The target is a bacterial protein, the transcriptional regulator AbiEi antitoxin N-terminal domain-containing protein.

Target sequence: MNFTASSILPENLGLISYEEKNYSVNISAPERAFLECLHLAPEKLDLVECYQVMEALTTLRPKLLQSLLEQCGSIKVTRLFLYMADKAGHDWYKHLDQSKFDIGKGSRTITQGGVYVPEFQIIVPVELVTL

Starting minibinder: RDKRSLLFLFIHLLYNLIEELIELLEEKGISEDVIIEIAVNIVVAWAESLGVYIDEEKAEKMVKKAYNLIKGGADLDEFFKKMKEFVKSQ

Computed backbone of the complex, before any changes:
């Protein structure tokens, strides 16, 4: 069992099981894996690189994303995901019912010295905003 | 063409996969070679779920590098840095 993001995501949602005779390994499906990356940003992982990954994720499954985001315990991750998904403009983004997500209240400073994005009430690097 | 953009996601997967495989299998006496083989199969299958083909030889090189970094005690920051450097050198 992978515990990397267990504090913000349900333990059993968005996992793929790879099984052998005497063991199984559960790894994050791409939807969950991307949210796990955002959880580590910006402290461990660069936000511009996360966005570049988002741009490439053209085939994510909206029903799984919906379930993951509805149960996501991190306002930071949820807002970053929605901001990046909206910016990338993927077809699957249009199928998300955002009224079901907890986006909290007030602004969130993701990056010190960044630029304010009013729609998502986050402060992020200028390099991300200008992409 | 955007396959390079997904490298970051693959590196994240490798970090978690290799750590979990070591935890599950080394205590059972499973050799490094078998752990690497298992990891390669999983990486290839995971890439296919994204519609990405990855050559098994390339996957093996990445898995071996990841395995050695984790066994050498790399934390997440060092792991990402070293894996990105490794892929660029290929």
């Amino acid at each position: 069992m992978n515990f990397t993001a267990s504090s913000i995501l349900p333990e059993n949602l968005g996992l793929i099981s790879y099984e052998e005779k005497n063991y199984s390994v559960n790894i994050s499906a791409p939807e969950r894996a991307f949210l796990e990356c955002l959880h580590l940003a910006p402290e461990k992982l660069d936000l511009v690189e996360c966005y570049q990954v988002m741009e490439a994720l053209t085939t994510l499954r909206p029903k799984l994303l919906q379930s993951l985001l509805e149960q996501c315990g991190s306002i930071k991750v949820t807002r970053l995901f929605l901001y990046m998904a909206d910016k990338a403009g993927h077809d699957w983004y249009k199928h998300l019912d955002q009224s079901k997500f907890d986006i909290g209240k007030g602004s969130r400073t993701i990056t010190q010295g960044g630029v304010y994005v009013p729609e998502f009430q986050i402060i992020v690097p200028v390099e991300l905003v200008t992409l | 063409r955007d396959k390079r953009s997904l490298l970051f996601l693959f590196i994240h997967l490798l970090y978690n996969l290799i750590e979990e495989l070591i935890e599950l299998l080394e205590e059972k006496g499973i050799s490094e070679d078998v752990i690497i083989e298992i990891a390669v199969n999983i990486v290839v299958a995971w890439a296919e779920s994204l519609g990405v083909y990855i050559d098994e030889e390339k996957a093996e090189k990445m898995v071996k590098k990841a395995y050695n970094l984790i066994k050498g005690g790399a934390d997440l920051d060092e792991f990402f840095k070293k894996m990105k450097e490794f892929v660029k050198s290929q």

All structures and binding effects described here are inferred by computation, not observed in experiments.

Trial 1 makes the binder substitutions L50V and D77A. L50, in helix 2, rests on the target's P30, and D77, in helix 4, forms a salt bridge with its K44. The pair probably impairs binding. V50 still reaches P30, but A77 only grazes K44, so the lost charge pairing is a plausible cause. The starting design remains the running best.

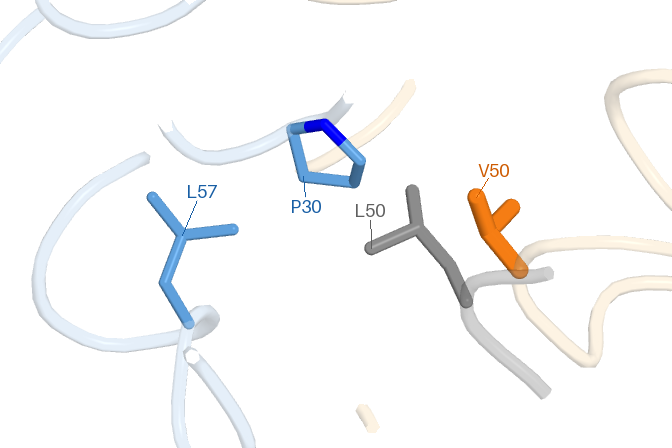
L50V beside the target's P30 and L57, with the old side chain gray, the new one orange and target residues blue. The close-ups each come from a single predicted structure, whose polar contacts are dashed; only those that persist from model to model count as bonds in the text.

Trial 2 combines E20L, in helix 1, with I42M, in helix 2. E20 lies against the target's M1 and V25, and I42 against its Y18. Predicted affinity stands far below that of the running best. L20 keeps the same partners and M42 adds the target's V25 and I27, so the contacts do not explain the drop.

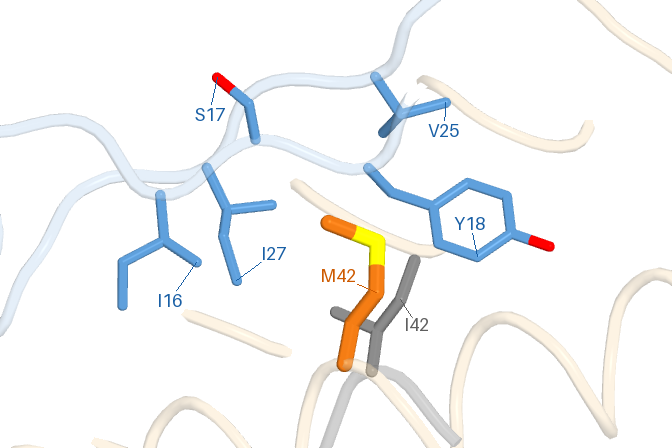
I42M near the target's Y18, V25 and I27.

Trial 3 tests H12I and I42W. H12, in helix 1, touches the target's A33 and C37 and hydrogen-bonds to its E36, while I42 meets its Y18. Bottom line on the pair: much poorer predicted binding. No reliable bound arrangement emerges. Isoleucine cannot hydrogen-bond through its side chain, and tryptophan may be too bulky here.

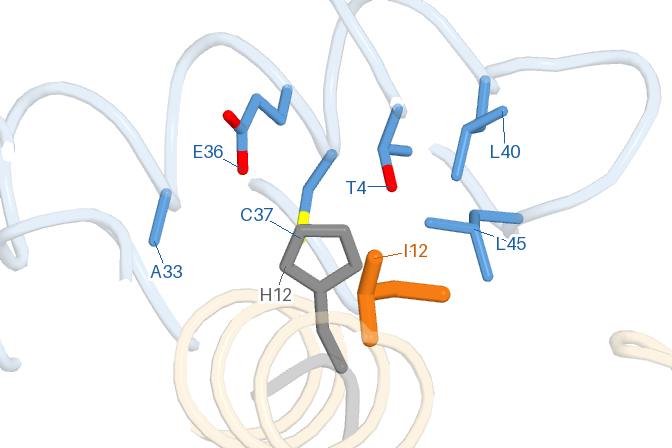
H12I, laid onto the earlier design's pose, near the target's A33, E36 and C37.

Trial 4 introduces L9F and L21F in helix 1, where L9 contacts the target's A33 and V53, and L21 its V25. These substitutions probably impair binding severely. F21 stays on V25 and F9 adds the target's P30, F34, C37 and L57, but the binder's L6 and L25 lose contacts. The rings may push the helix out of place.

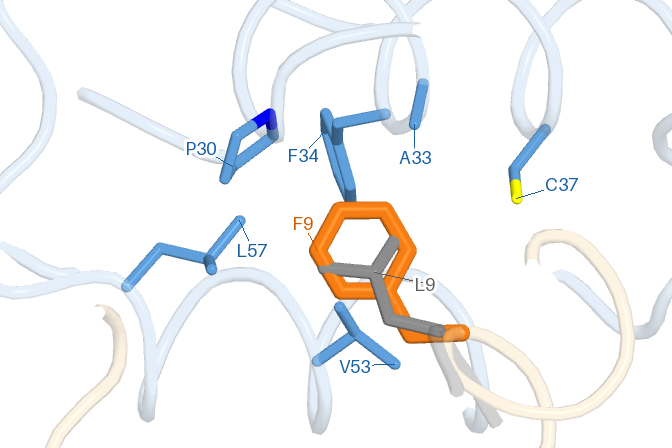
L9F among the target's P30, A33, F34, C37, V53 and L57.

Trial 5 brings together S5Y, L24W and L50R. In helix 1, S5 skims the target's Q52, V53 and A56, and L24 its S24 and V25. L50 sits on its P30. Modelled affinity stands far below that of the running best. The binder's placement is uncertain, perhaps because of added bulk or a charge facing nonpolar proline.

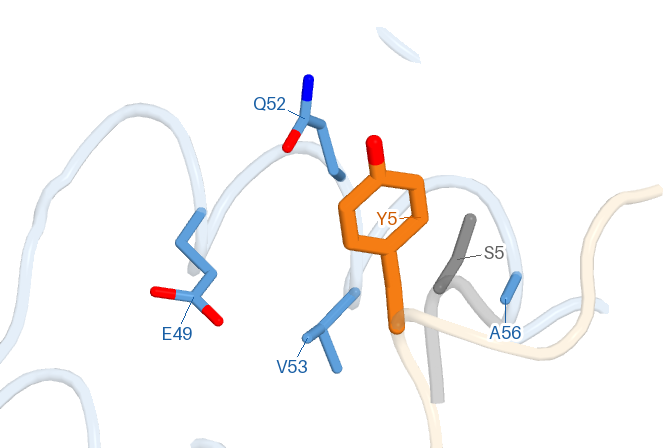
S5Y near the target's Q52, V53 and A56.

Trial 6 pairs L13V, in helix 1, with F80L, in helix 4. L13 leans on the target's I27, and F80 on its L45. Bottom line on these substitutions: improved predicted binding. V13 keeps I27, L80 touches both K44 and L45, and the binder's H12 gains a hydrogen bond to the backbone of the target's A33. Smaller side chains may let the helices settle closer. This becomes the running best.

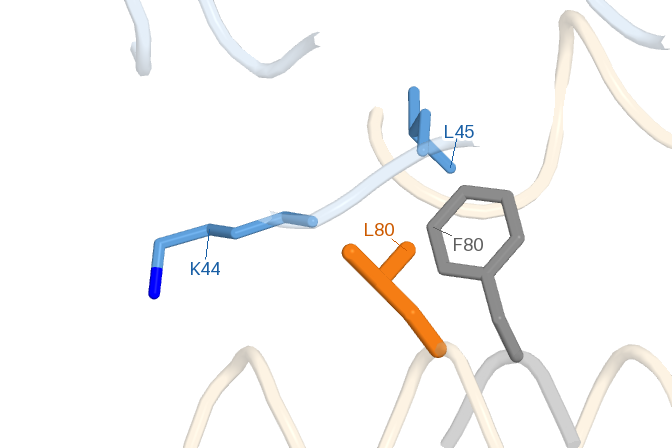
F80L beside the target's K44 and L45.

Trial 7 makes L50M, L76A and K84L. L50 touches the target's P30, while in helix 4, L76 touches its K44 and K84 pairs with its E49. The set probably weakens binding greatly. M50 keeps P30, A76 meets the target's F3 instead of K44, and L84 has no stable partner. Losing the salt bridge may contribute, as may the binder's H12 losing its bond to A33.

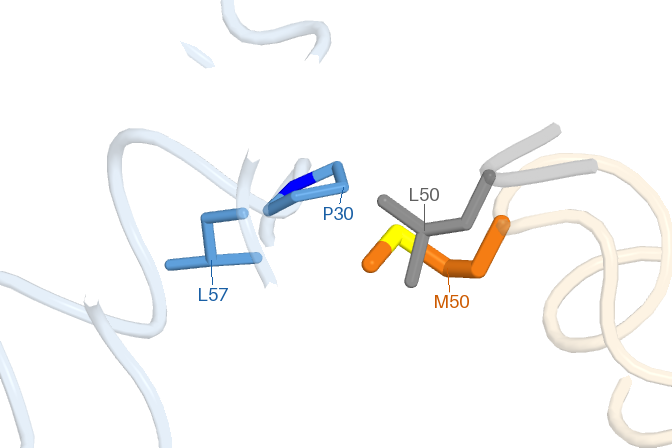
L50M near the target's P30 and L57.

Trial 8 tests H12T, E20Q and W46F. H12 hydrogen-bonds to the target's A33 and E36, and E20 contacts its M1 and V25. W46, in helix 2, covers its I27 and P30 and bonds to its S28 backbone. Predicted affinity stands about level with that of the running best, which is retained. T12 and F46 give up those hydrogen bonds, though F46 preserves the packing. A new bond from Q20 to the target's N26 backbone may compensate.

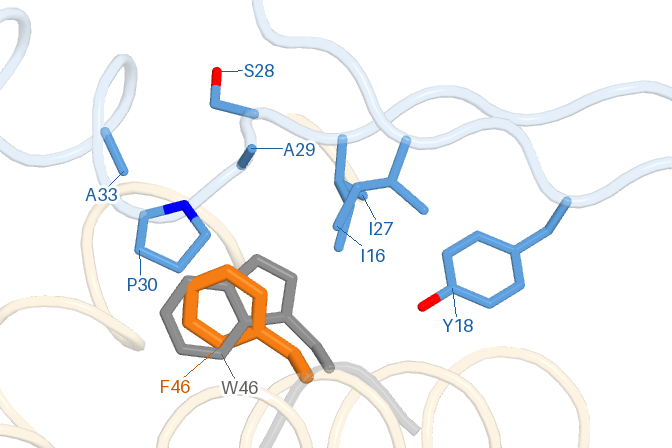
W46F beside the target's I27, S28 and P30.

Trial 9 combines V13Y, L25W and W46T. V13 and W46 both contact the target's I27, W46 also engages its S28 and P30, and L25, in helix 1, meets its Y23. Bottom line on the set: far poorer computed binding. No dependable docking is found. The new rings may crowd the interface while threonine leaves a hole.

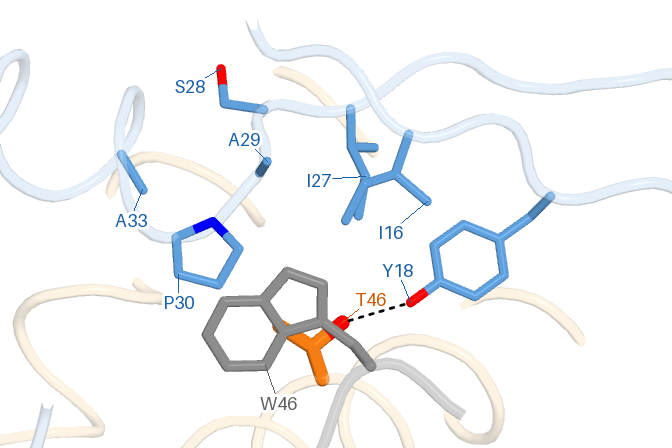
W46T near the target's I27, S28 and P30.

Trial 10 introduces V13T, facing the target's I27, and E20H, facing its M1 and V25. Together they probably impair binding sharply. T13 keeps I27, but H20 loses M1, and the binder's H12 lets go of the target's A33. Helix 1 may be seated less well.

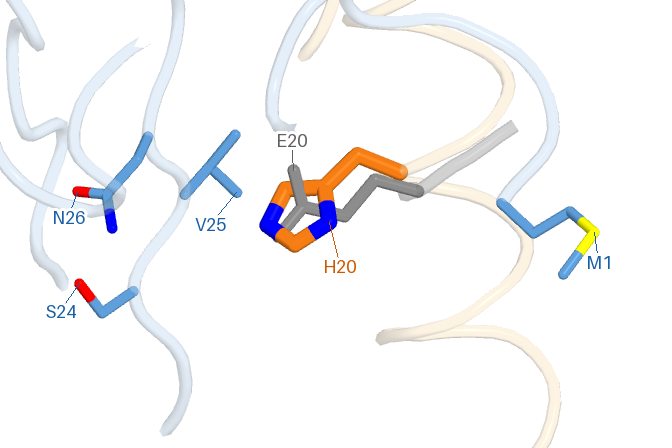
E20H near the target's M1, V25 and N26.

Trial 11 makes H12Y, V13T and L80F. H12 engages the target's A33, E36 and L40, V13 its I27, and L80 its K44 and L45. Expected affinity stands roughly level with that of the running best, so nothing is carried forward. Y12 still bonds to E36 and adds the target's C37, possibly offsetting T13's fainter contact with I27 and F80's loss of K44.

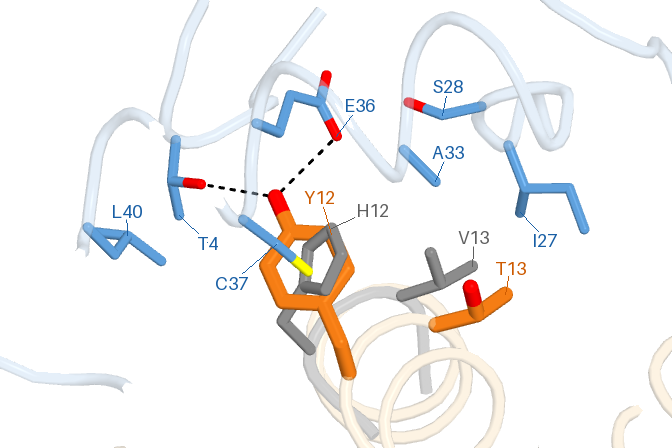
H12Y and V13T near the target's I27, A33, E36, C37 and L40.

Trial 12 pairs I42V, at the target's Y18, with D77A, at the salt bridge to its K44. Bottom line on the pair: poorer predicted binding. V42 keeps Y18 and adds the target's I27, but A77 makes no lasting contact. As in trial 1, the missing salt bridge is a suspect, though D77A is not tested alone.

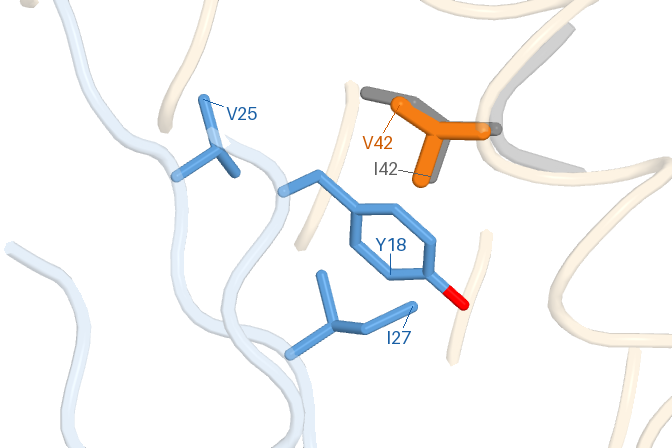
I42V beside the target's Y18, V25 and I27.

Trial 13 tests L9A and E20Q. L9 nestles among the target's P30, A33, F34 and V53, and E20 lies on its M1 and V25. The pair probably makes little difference to binding, and the running best stays. A9 retains only V53, but the binder's F10 takes over A33 and F34, and Q20 again bonds to the target's N26 backbone. These gains may cover the loss.

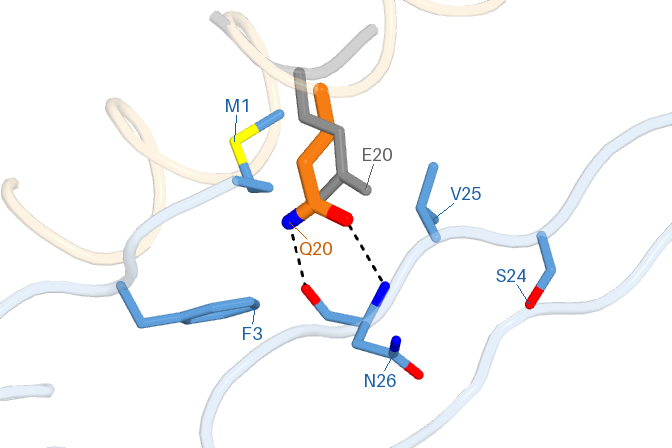
E20Q near the target's M1, F3, V25 and N26.

Trial 14 combines D2Y, L6Y and K84L. D2, in a loop, brushes the target's A56. L6, in helix 1, contacts its A56 and L57, and K84 pairs with its E49. Modelled affinity stands below that of the running best. Y6 bonds to the A56 backbone but loses L57, and neither Y2 nor L84 holds a partner. The new bond apparently does not repay the lost packing and salt bridge.

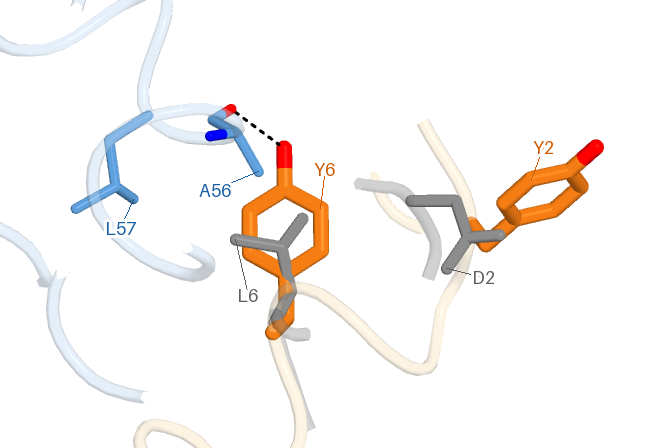
L6Y and D2Y near the target's A56 and L57.

Trial 15 makes K28V, I38M and A45M. K28, in helix 1, hydrogen-bonds to the target's N22 backbone, while in helix 2, I38 touches its Y23 and A45 its Y18. Bottom line on the set: weaker predicted binding. The methionines keep their tyrosine partners, but V28 cannot replace lysine's bond. That loss, or crowding by the longer side chains, may be responsible.

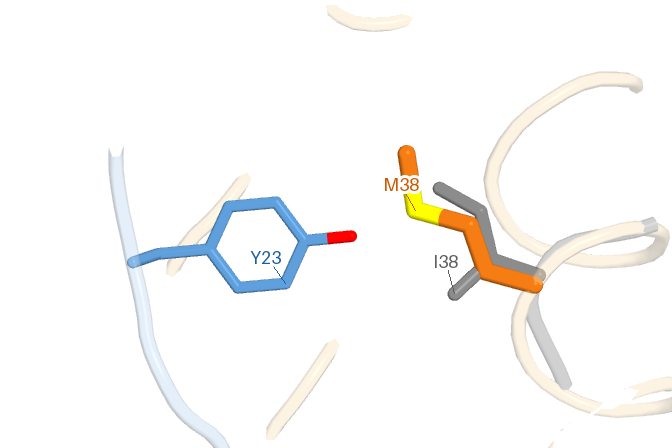
I38M beside the target's Y23.

Trial 16 introduces N16V, E20Q and L50V. N16, in helix 1, hydrogen-bonds to the target's T4, E20 contacts its M1 and V25, and L50 its P30. These substitutions probably improve binding. V16 trades the hydrogen bond for nonpolar contact with the target's F3, Q20 bonds to its N26 backbone, and V50 keeps P30. Glutamine's amide can donate a hydrogen bond where charged glutamate cannot, which may help, but no substitution can be credited alone. This becomes the running best.

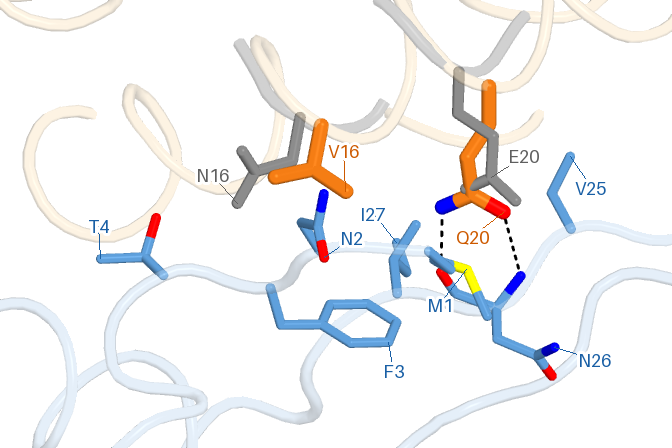
E20Q and N16V near the target's M1, F3, T4, V25 and N26.

Trial 17 pairs I42L with K84R. I42 sits on the target's Y18, and K84 now only skims its K44, L45, D46 and E49. Predicted affinity stands below that of the running best. L42 adds the target's V25 and I27, and R84 forms a salt bridge with E49, yet the binder's H12 loses its bond to E36 and L9 leaves P30. Local gains may come at the cost of shifting helix 1.

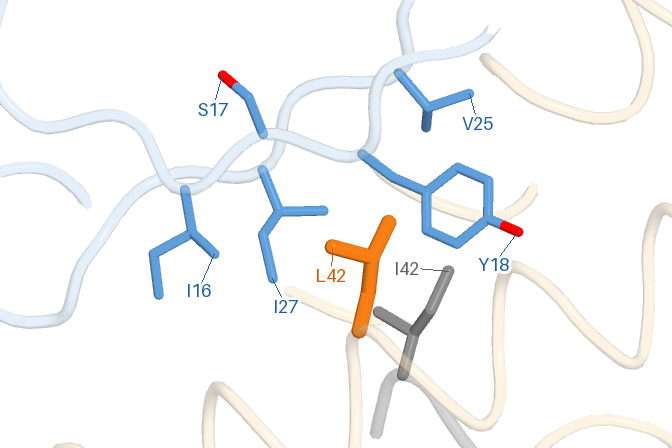
I42L near the target's Y18, V25 and I27.

The overall best is the design from trial 16, carrying L13V, N16V, E20Q, L50V and F80L. It is predicted to bind far better than the start, with a confidently modelled interface.

Final sequence: RDKRSLLFLFIHVLYVLIEQLIELLEEKGISEDVIIEIAVNIVVAWAESVGVYIDEEKAEKMVKKAYNLIKGGADLDEFLKKMKEFVKSQ

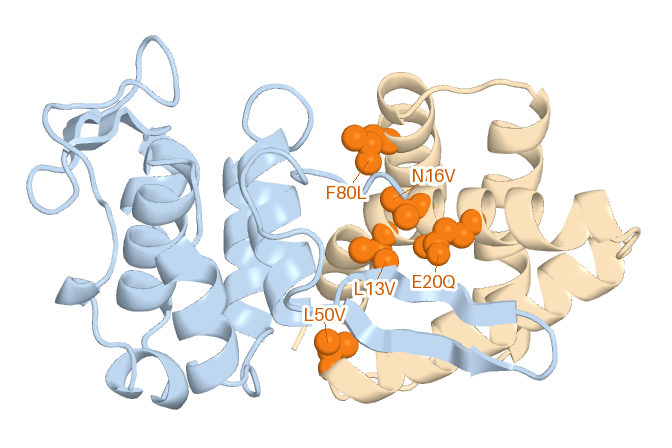
The final complex, with the target pale blue, the binder pale orange and side chains that differ from the start as orange spheres.

For this target, the predictions favor a largely nonpolar face of modest side chains. In helix 1, the binder's L6 and L9 cover the target's helical patch around P30, A33, F34, V53 and L57. V13, L17, L21 and L25 follow its strand residues I27, V25 and Y23, and V16 meets its F3. In helix 2, the binder's I38, I42 and A45 contact the target's Y23 and Y18, while V50 and an aromatic residue at 46 cover P30.

The favored polar partners are the binder's H12 for the target's E36 and A33 backbone, Q20 for its N26 backbone, and K28 for its N22 backbone. Helix 4 supplies complementary charges, with D77 pairing with the target's K44 and, in the best design, K88 with its E49.

The predictions argue against crowding this face with new aromatic rings, although tyrosine is tolerated at binder position 12. They also discourage removing the helix 4 salt bridges, putting leucine or histidine at 20, or replacing I42. Because every trial combines substitutions, these preferences are inferences, and extra contacts alone are a poor guide to predicted affinity.